Engineer: The target is the Roadblock/LAMTOR2 domain-containing protein from Candidatus Manganitrophaceae bacterium.

Target sequence: MSQMNDACRKVLESVGNALACGVFDLERKQALEIVHVPEFSDVQQEMITRAIMNLFRGINAKLLANRAHEQIGKPVMKEKGFREIQMAFEENFYFSKTIKNGNAALILVTKENTNIGMAWVQLKSVIPIVEPLIP

Starting minibinder: DSAEALLRAIESVPALLERGEGATLEASAEDGEVRIDIRSRNPADGVVLRLRMIKESDLDDEN

Predicted starting complex, target first:
């Protein structure tokens, strides 16, 4: 298995209740590596990939941030994008970290009962392995 | 499926909150972090979506 695959599997195995881990090329809008538990389908991976691309490269994160600034009375800021996004939705957590100067992302999907701090530590621990492998 | 529902929820939230129907937004933004909790007006539903987003730093962009 590739070093990138090994890194993703390490995260999946080290984070309690982890469902999927992947590396995504945000410029080409494609997955470079995806690993997941058997119960998590390839179709679910593709849908999450599209959601993550929309969030990082679409306008949704900027719209939400601008709405939050308006609600608290701060000026709307020119956004350069986001380097980390954490979501809780339904019964899952989603952890997203951009790497390679924002050109790629590491993604981890877990169940809600996951230790959030440990999930971030494990996901970020593989950045030095994964980042040099991105074309 | 649930991933497609997540995408639609992210895309529809600003419009829902502008109309004031079915959900409220609680937000904070400080030191490059934006936190957003979207709560149903139905108390039994609670928090529907919780986001924590860390912005790219202006100082990082200047380096």
């Amino acid at each position: 298995m590739s070093q990138m695959n090994d890194a993703c599997r390490k995260v999946l195995e080290s984070v309690g209740n982890a469902l999927a881990c992947g590396v995504f090329d945000l410029e080409r809008k494609q997955a470079l590596e995806i690993v997941h538990v058997p119960e998590f389908s390839d179709v679910q991976q593709e849908m999450i990939t599209r959601a993550i691309m929309n969030l990082f490269r679409g306008i949704n994160a900027k719209l939400l941030a601008n709405r939050a600034h308006e609600q608290i009375g701060k000026p709307v800021m020119k956004e350069k994008g986001f380097r980390e996004i954490q979501m809780a939705f339904e019964e899952n957590f989603y952890f997203s970290k951009t790497i390679k100067n924002g050109n790629a992302a590491l993604i981890l999907v877990t169940k809600e009962n996951t230790n959030i701090g440990m999930a971030w530590v494990q996901l970020k621990s593989v950045i030095p392995i994964v980042e040099p492998l991105i074309p | 499926d649930s991933a497609e529902a997540l995408l639609r929820a992210i895309e529809s939230v600003p419009a829902l909150l502008e109309r004031g129907e079915g959900a409220t937004l609680e937000a904070s933004a400080e030191d490059g972090e934006v936190r957003i909790d979207i709560r149903s007006r139905n108390p039994a539903d609670g928090v529907v979506l919780r986001l924590r987003m860390i912005k790219e730093s202006d100082l990082d962009d200047e380096n």

Analyst: All structures and binding effects here come from computed predictions, not measurements.

Engineer: What does I36Y do to the binder?

Analyst: It ranks lower than the starting design, which stays. Binder I36, on strand 2, rests against target L64, and with tyrosine no reliable binding pose emerges. The larger, more polar side chain may not fit there.

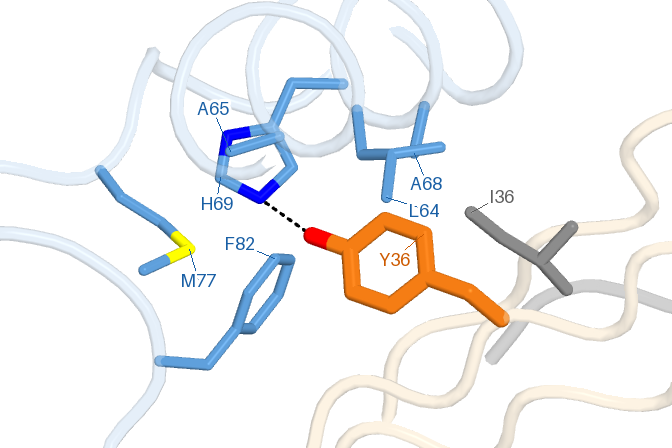
I36Y, with the old side chain gray, the new one orange, and target residues including L64, A68 and F82 blue. In every panel, a dashed line is a polar contact in that particular model; the discussion ignores those that don't recur across predictions.

Engineer: How about S2L with I10H?

Analyst: The pair is predicted to diminish binding. In the binder's helix, S2 grazes target F89 and E90, while I10 lies against target N60. The edited binder cannot be placed confidently. Polar histidine may disrupt the helix's packing, but either edit could be responsible.

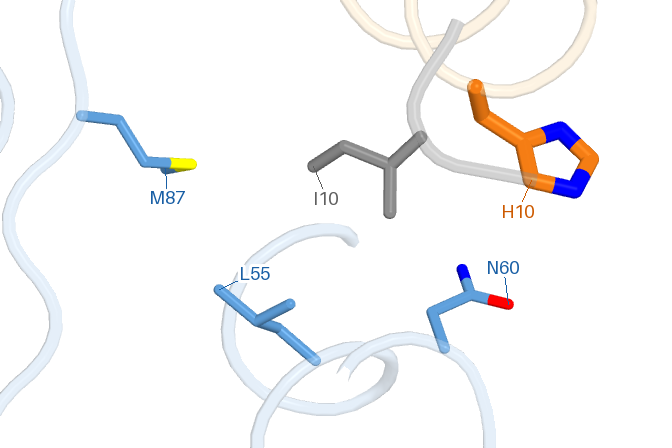
I10H laid onto the earlier pose, with target L55, N60 and M87.

Engineer: And R50N?

Analyst: It ranks far higher and becomes the best design so far. Both residues at this strand 3 position hydrogen-bond to target A88, backbone to backbone, so that contact doesn't explain the gain. Elsewhere, binder S2, L25 and I36 gain contacts with target E90, A68 and F82 respectively, while some others disappear.

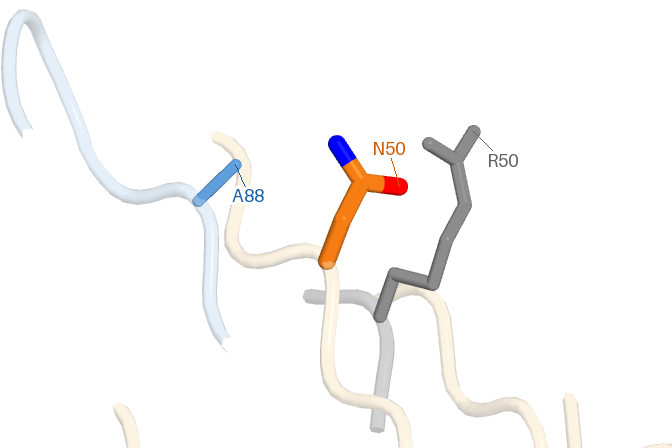
R50N beside target A88.

Engineer: What happens with V13F and P14M?

Analyst: The predicted effect is strongly negative. Binder V13 only brushes target L64, and binder P14 sits against target N60 and L63. After the edits, the pose is uncertain. Two bulkier side chains may crowd this target helix.

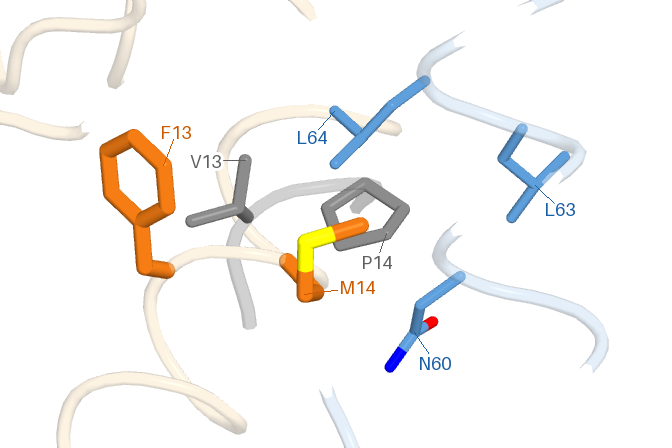
V13F and P14M with target N60, L63 and L64.

Engineer: How does I54P fare?

Analyst: It ranks lower. Binder I54 touches target R83 and E84 and hydrogen-bonds with their backbone. Proline, which has no backbone NH to donate, keeps only the packing against R83. The strand pairing slips, with binder N50 bonding to target Q86 instead of A88.

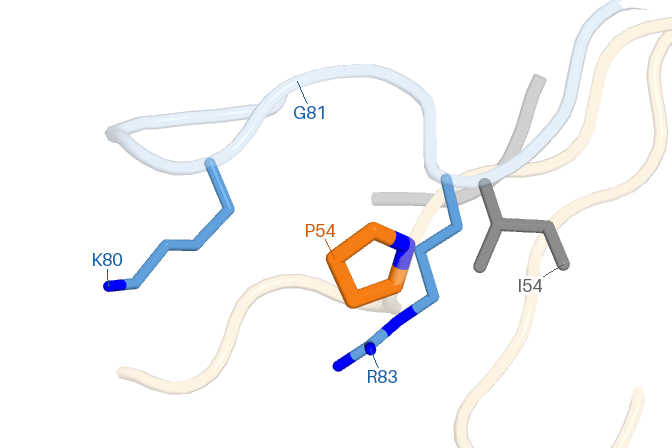
I54P with target K80, G81 and R83, the old binder laid onto the new pose.

Engineer: What about K55S with E56P?

Analyst: Together they are predicted to boost binding, and both join R50N in the best design so far. Like the lysine, binder S55 hydrogen-bonds to target H69 and touches F82. Binder E56 lies against target K80, whereas proline also reaches M77 and R83. Its rigid ring may suit the strand's end, though the two edits' contributions can't be separated.

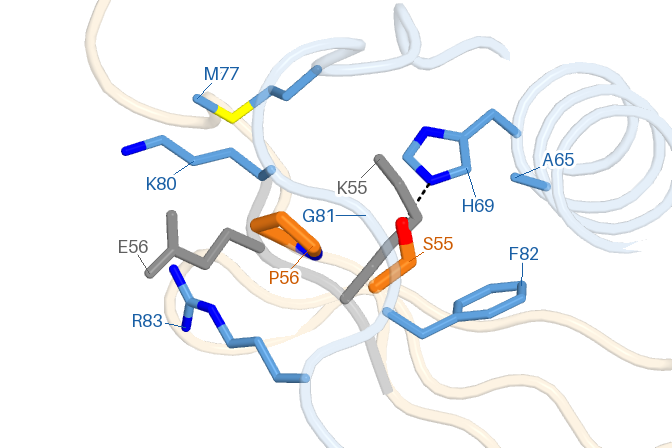
K55S and E56P with target H69, M77, K80, F82 and R83.

Engineer: What does I54P do in this new background?

Analyst: Its predicted effect is negative. The backbone bonds to target R83 and E84 again give way to simple packing against R83. The binder shifts, and its E33 loses a salt bridge to that arginine.

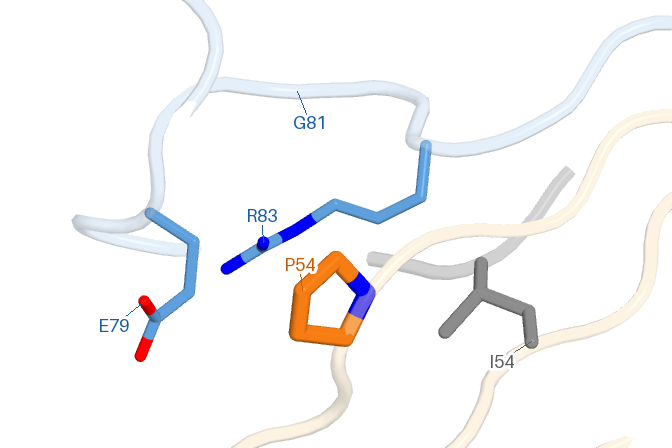
I54P near target E79, G81 and R83, with the old binder overlaid on the new pose.

Engineer: And V34D with R52G?

Analyst: This candidate is expected to be a much weaker binder. Binder V34 nestles against target H69 and I72, and binder R52 meets target Q86 through both packing and backbone bonding. No dependable pose remains. Aspartate may put charge into a packed site, and flexible glycine may loosen the strand.

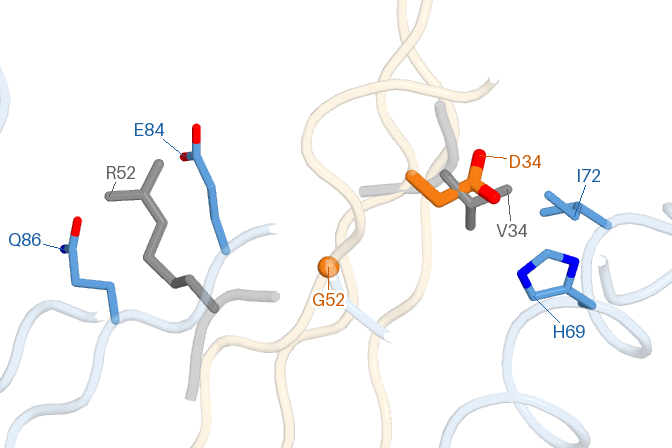
V34D and R52G laid onto the earlier pose, with target H69, I72, E84 and Q86.

Engineer: How does N50K compare?

Analyst: It ranks far lower. The backbone bond to target A88 persists, but binder E4 loses its salt bridge to target R50, and binder L6 leaves target M47. Since arginine and lysine both trail asparagine, a long, positive side chain seems unsuitable here, though the local contact doesn't show why.

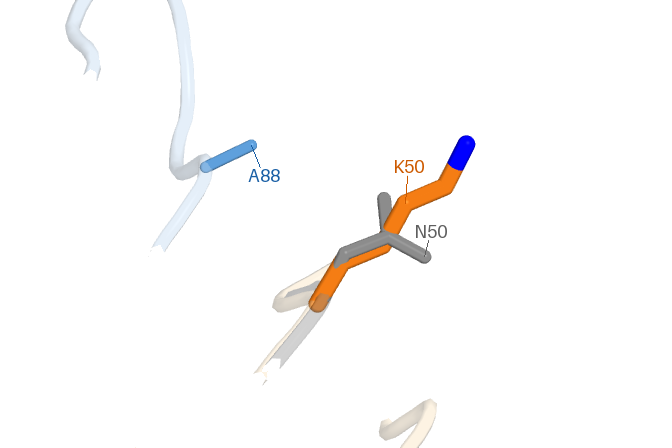
N50K beside target A88.

Engineer: What about L25M?

Analyst: Predicted binding is essentially unchanged, so leucine stays. Both residues lie against target R67 and A68 and hydrogen-bond through their backbone to Q71. Methionine, similarly hydrophobic, also reaches target L64, without evident benefit.

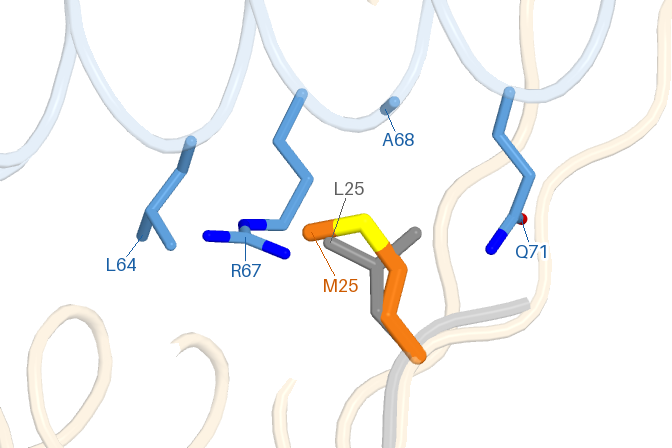
L25M with target L64, R67, A68 and Q71.

Engineer: And A29E with D45N?

Analyst: This candidate is expected to be a stronger binder, and both edits enter the best design so far. Binder A29 scarcely reaches target I72, while the longer, negative glutamate forms a salt bridge with target K74. Binder loop position 45 has no consistent target contact either way. The bridge is a plausible cause, but no candidate isolates it.

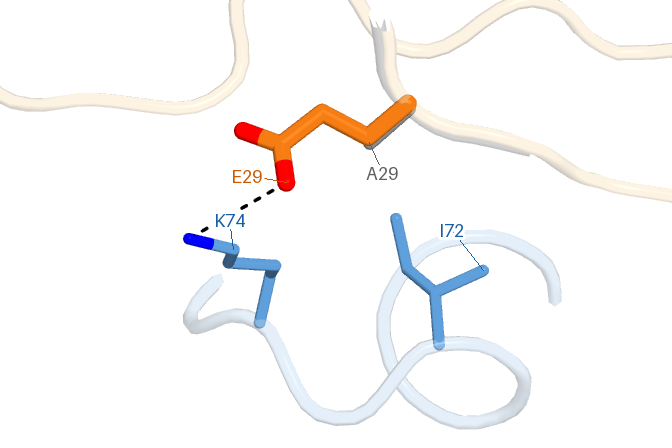
A29E with target I72 and K74.

Engineer: With those in place, what does I54P do?

Analyst: It is predicted to diminish binding. Proline again forfeits the backbone bonds to target R83 and E84. The pose moves, binder V48 pairs with target A88, and binder L49 leaves target F89.

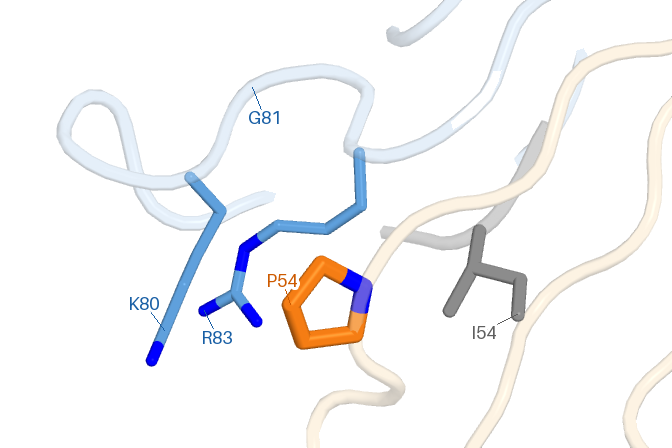
I54P beside target K80, G81 and R83, the old binder superimposed on the new pose.

Engineer: And I54P combined with L59D?

Analyst: The combination ranks lower. Proline touches target K80 and R83 in a shifted pose, without isoleucine's backbone bonds. Binder L59 has no lasting target contact, and aspartate only skims target K80, apparently too little to compensate.

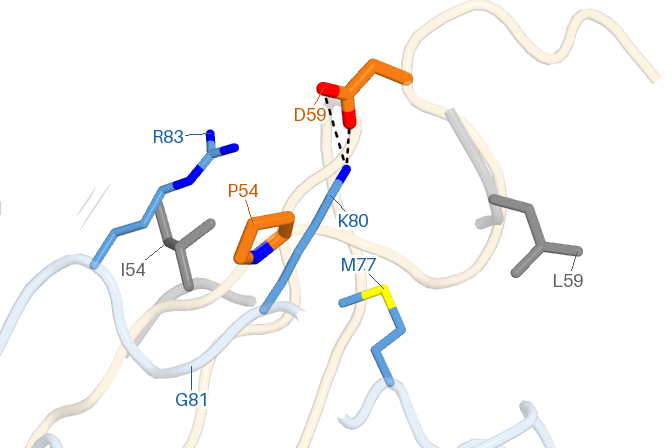
I54P and L59D with target M77, K80, G81 and R83, the old binder laid onto the new pose.

Engineer: What about V47L with I54P?

Analyst: The predicted effect is negative. Binder V47 grazes target F89, and leucine makes fuller contact. Proline, however, loses the backbone bonds to target R83 and E84, and binder V48 replaces N50 opposite target A88, suggesting another slip of the strand.

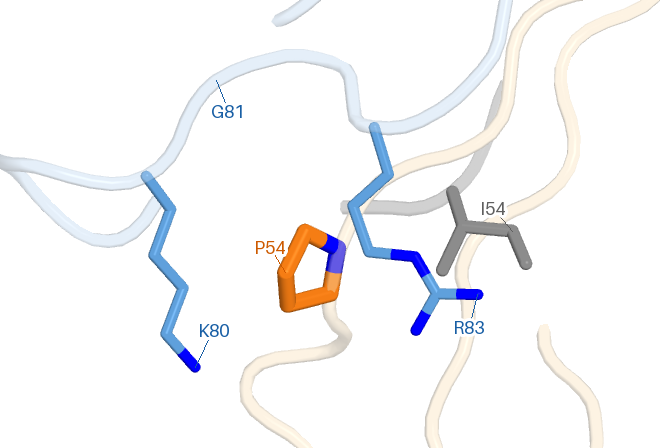
I54P among target K80, G81 and R83, with the old binder overlaid on the new pose.

Engineer: How do I10V and V47L fare together?

Analyst: They rank far lower. Binder I10 rests on target A51 and L55. The smaller valine keeps both and adds target N54, while binder L47 settles against target F89. The pose shifts, and binder E18 loses its salt bridge to target R67. Either edit might unseat the helix.

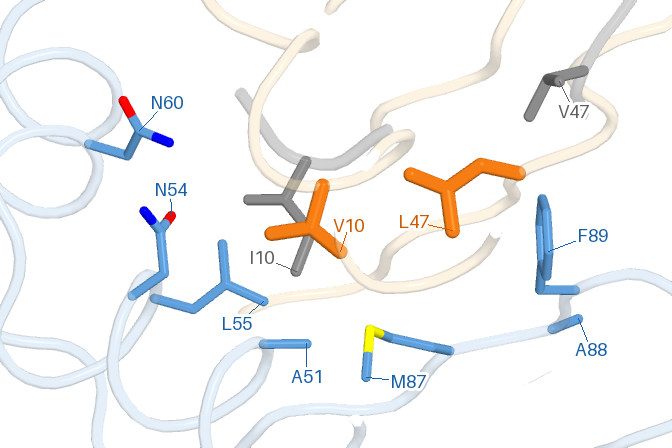
I10V and V47L with target A51, N54, L55 and F89.

Engineer: And N42S with L59D?

Analyst: A weaker binder is expected. Binder position 42 makes no stable target contact before or after, and binder D59 gains one with target K78. Binder L6 and L7 lose packing on the target helix, though the edited sites offer no clear reason.

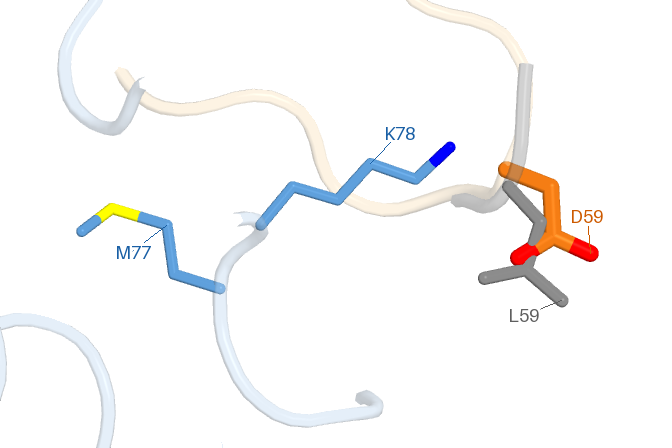
L59D with target M77 and K78.

Engineer: What does L49I do?

Analyst: It is predicted to diminish binding sharply. Both isomers touch target F89, but binder L6 loses target M47. Isoleucine branches closer to the backbone, which may alter how the binder's helix sits.

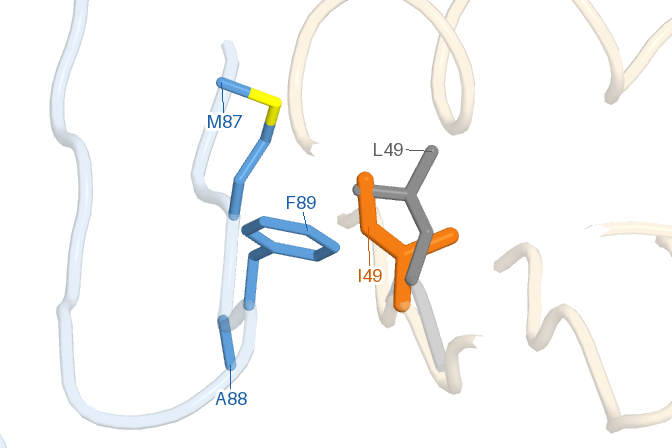
L49I with target M87, A88 and F89.

Engineer: And V47L alone?

Analyst: It ranks far lower. Leucine turns a glancing contact with target F89 into packing, but binder L6 loses target M47 and A51, and binder L7 loses target N54. The extra bulk may gain one contact at the helix's expense.

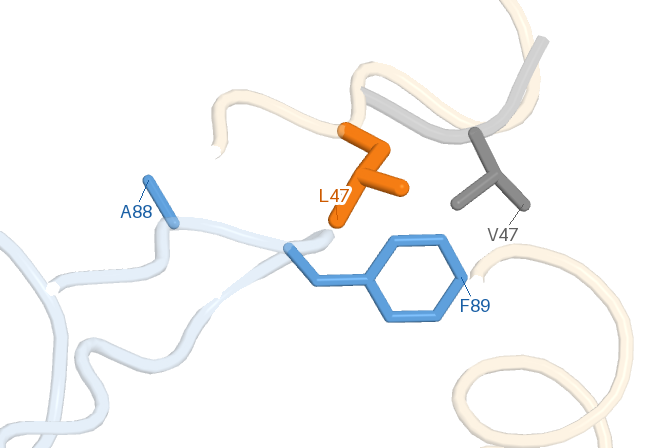
V47L with target A88 and F89, the old binder laid onto the new pose.

Engineer: Which design is best overall?

Analyst: The one carrying A29E, D45N, R50N, K55S and E56P, which ranks far higher than the start and has a confidently predicted interface.

Its sequence is: DSAEALLRAIESVPALLERGEGATLEASEEDGEVRIDIRSRNPANGVVLNLRMISPSDLDDEN

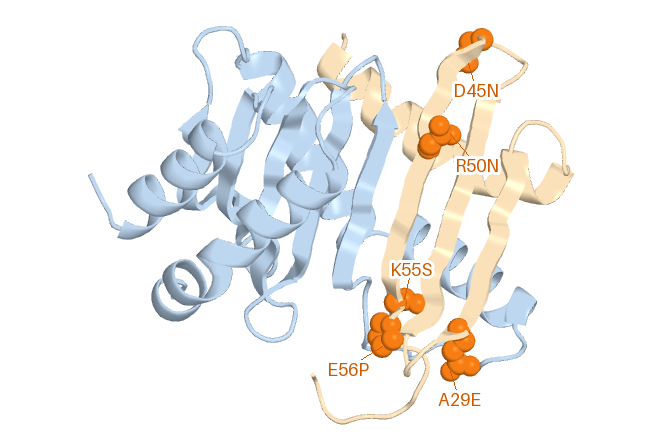
The whole final complex, with the target pale blue, the binder pale orange and side chains that differ from the start as orange spheres.

Engineer: What does this target want from a binder?

Analyst: The predictions favor a strand whose positions 50, 52 and 54 pair with the backbone of target A88, Q86, E84 and R83. Between and beside those bonds, hydrophobic binder L49, L51 and M53 cover target F89, M87, I85 and F82. Asparagine is preferred at binder 50, and serine with proline at 55 and 56.

They also favor nonpolar packing around that strand. Binder L6, L7 and I10 lie along the target helix from M47 to L55, while binder V34 and I36 meet target H69, I72, A68 and F82. Acidic binder E18, E29, E33 and D60 complement target R67, K74 and R83.

In the binder, they disfavor proline at 54, arginine or lysine at 50, tyrosine at 36, and the paired edits that enlarge 13 and 14 or put aspartate at 34 and glycine at 52. Even conservative swaps near target F89 are predicted to be costly, so binder V47 and L49 are best kept.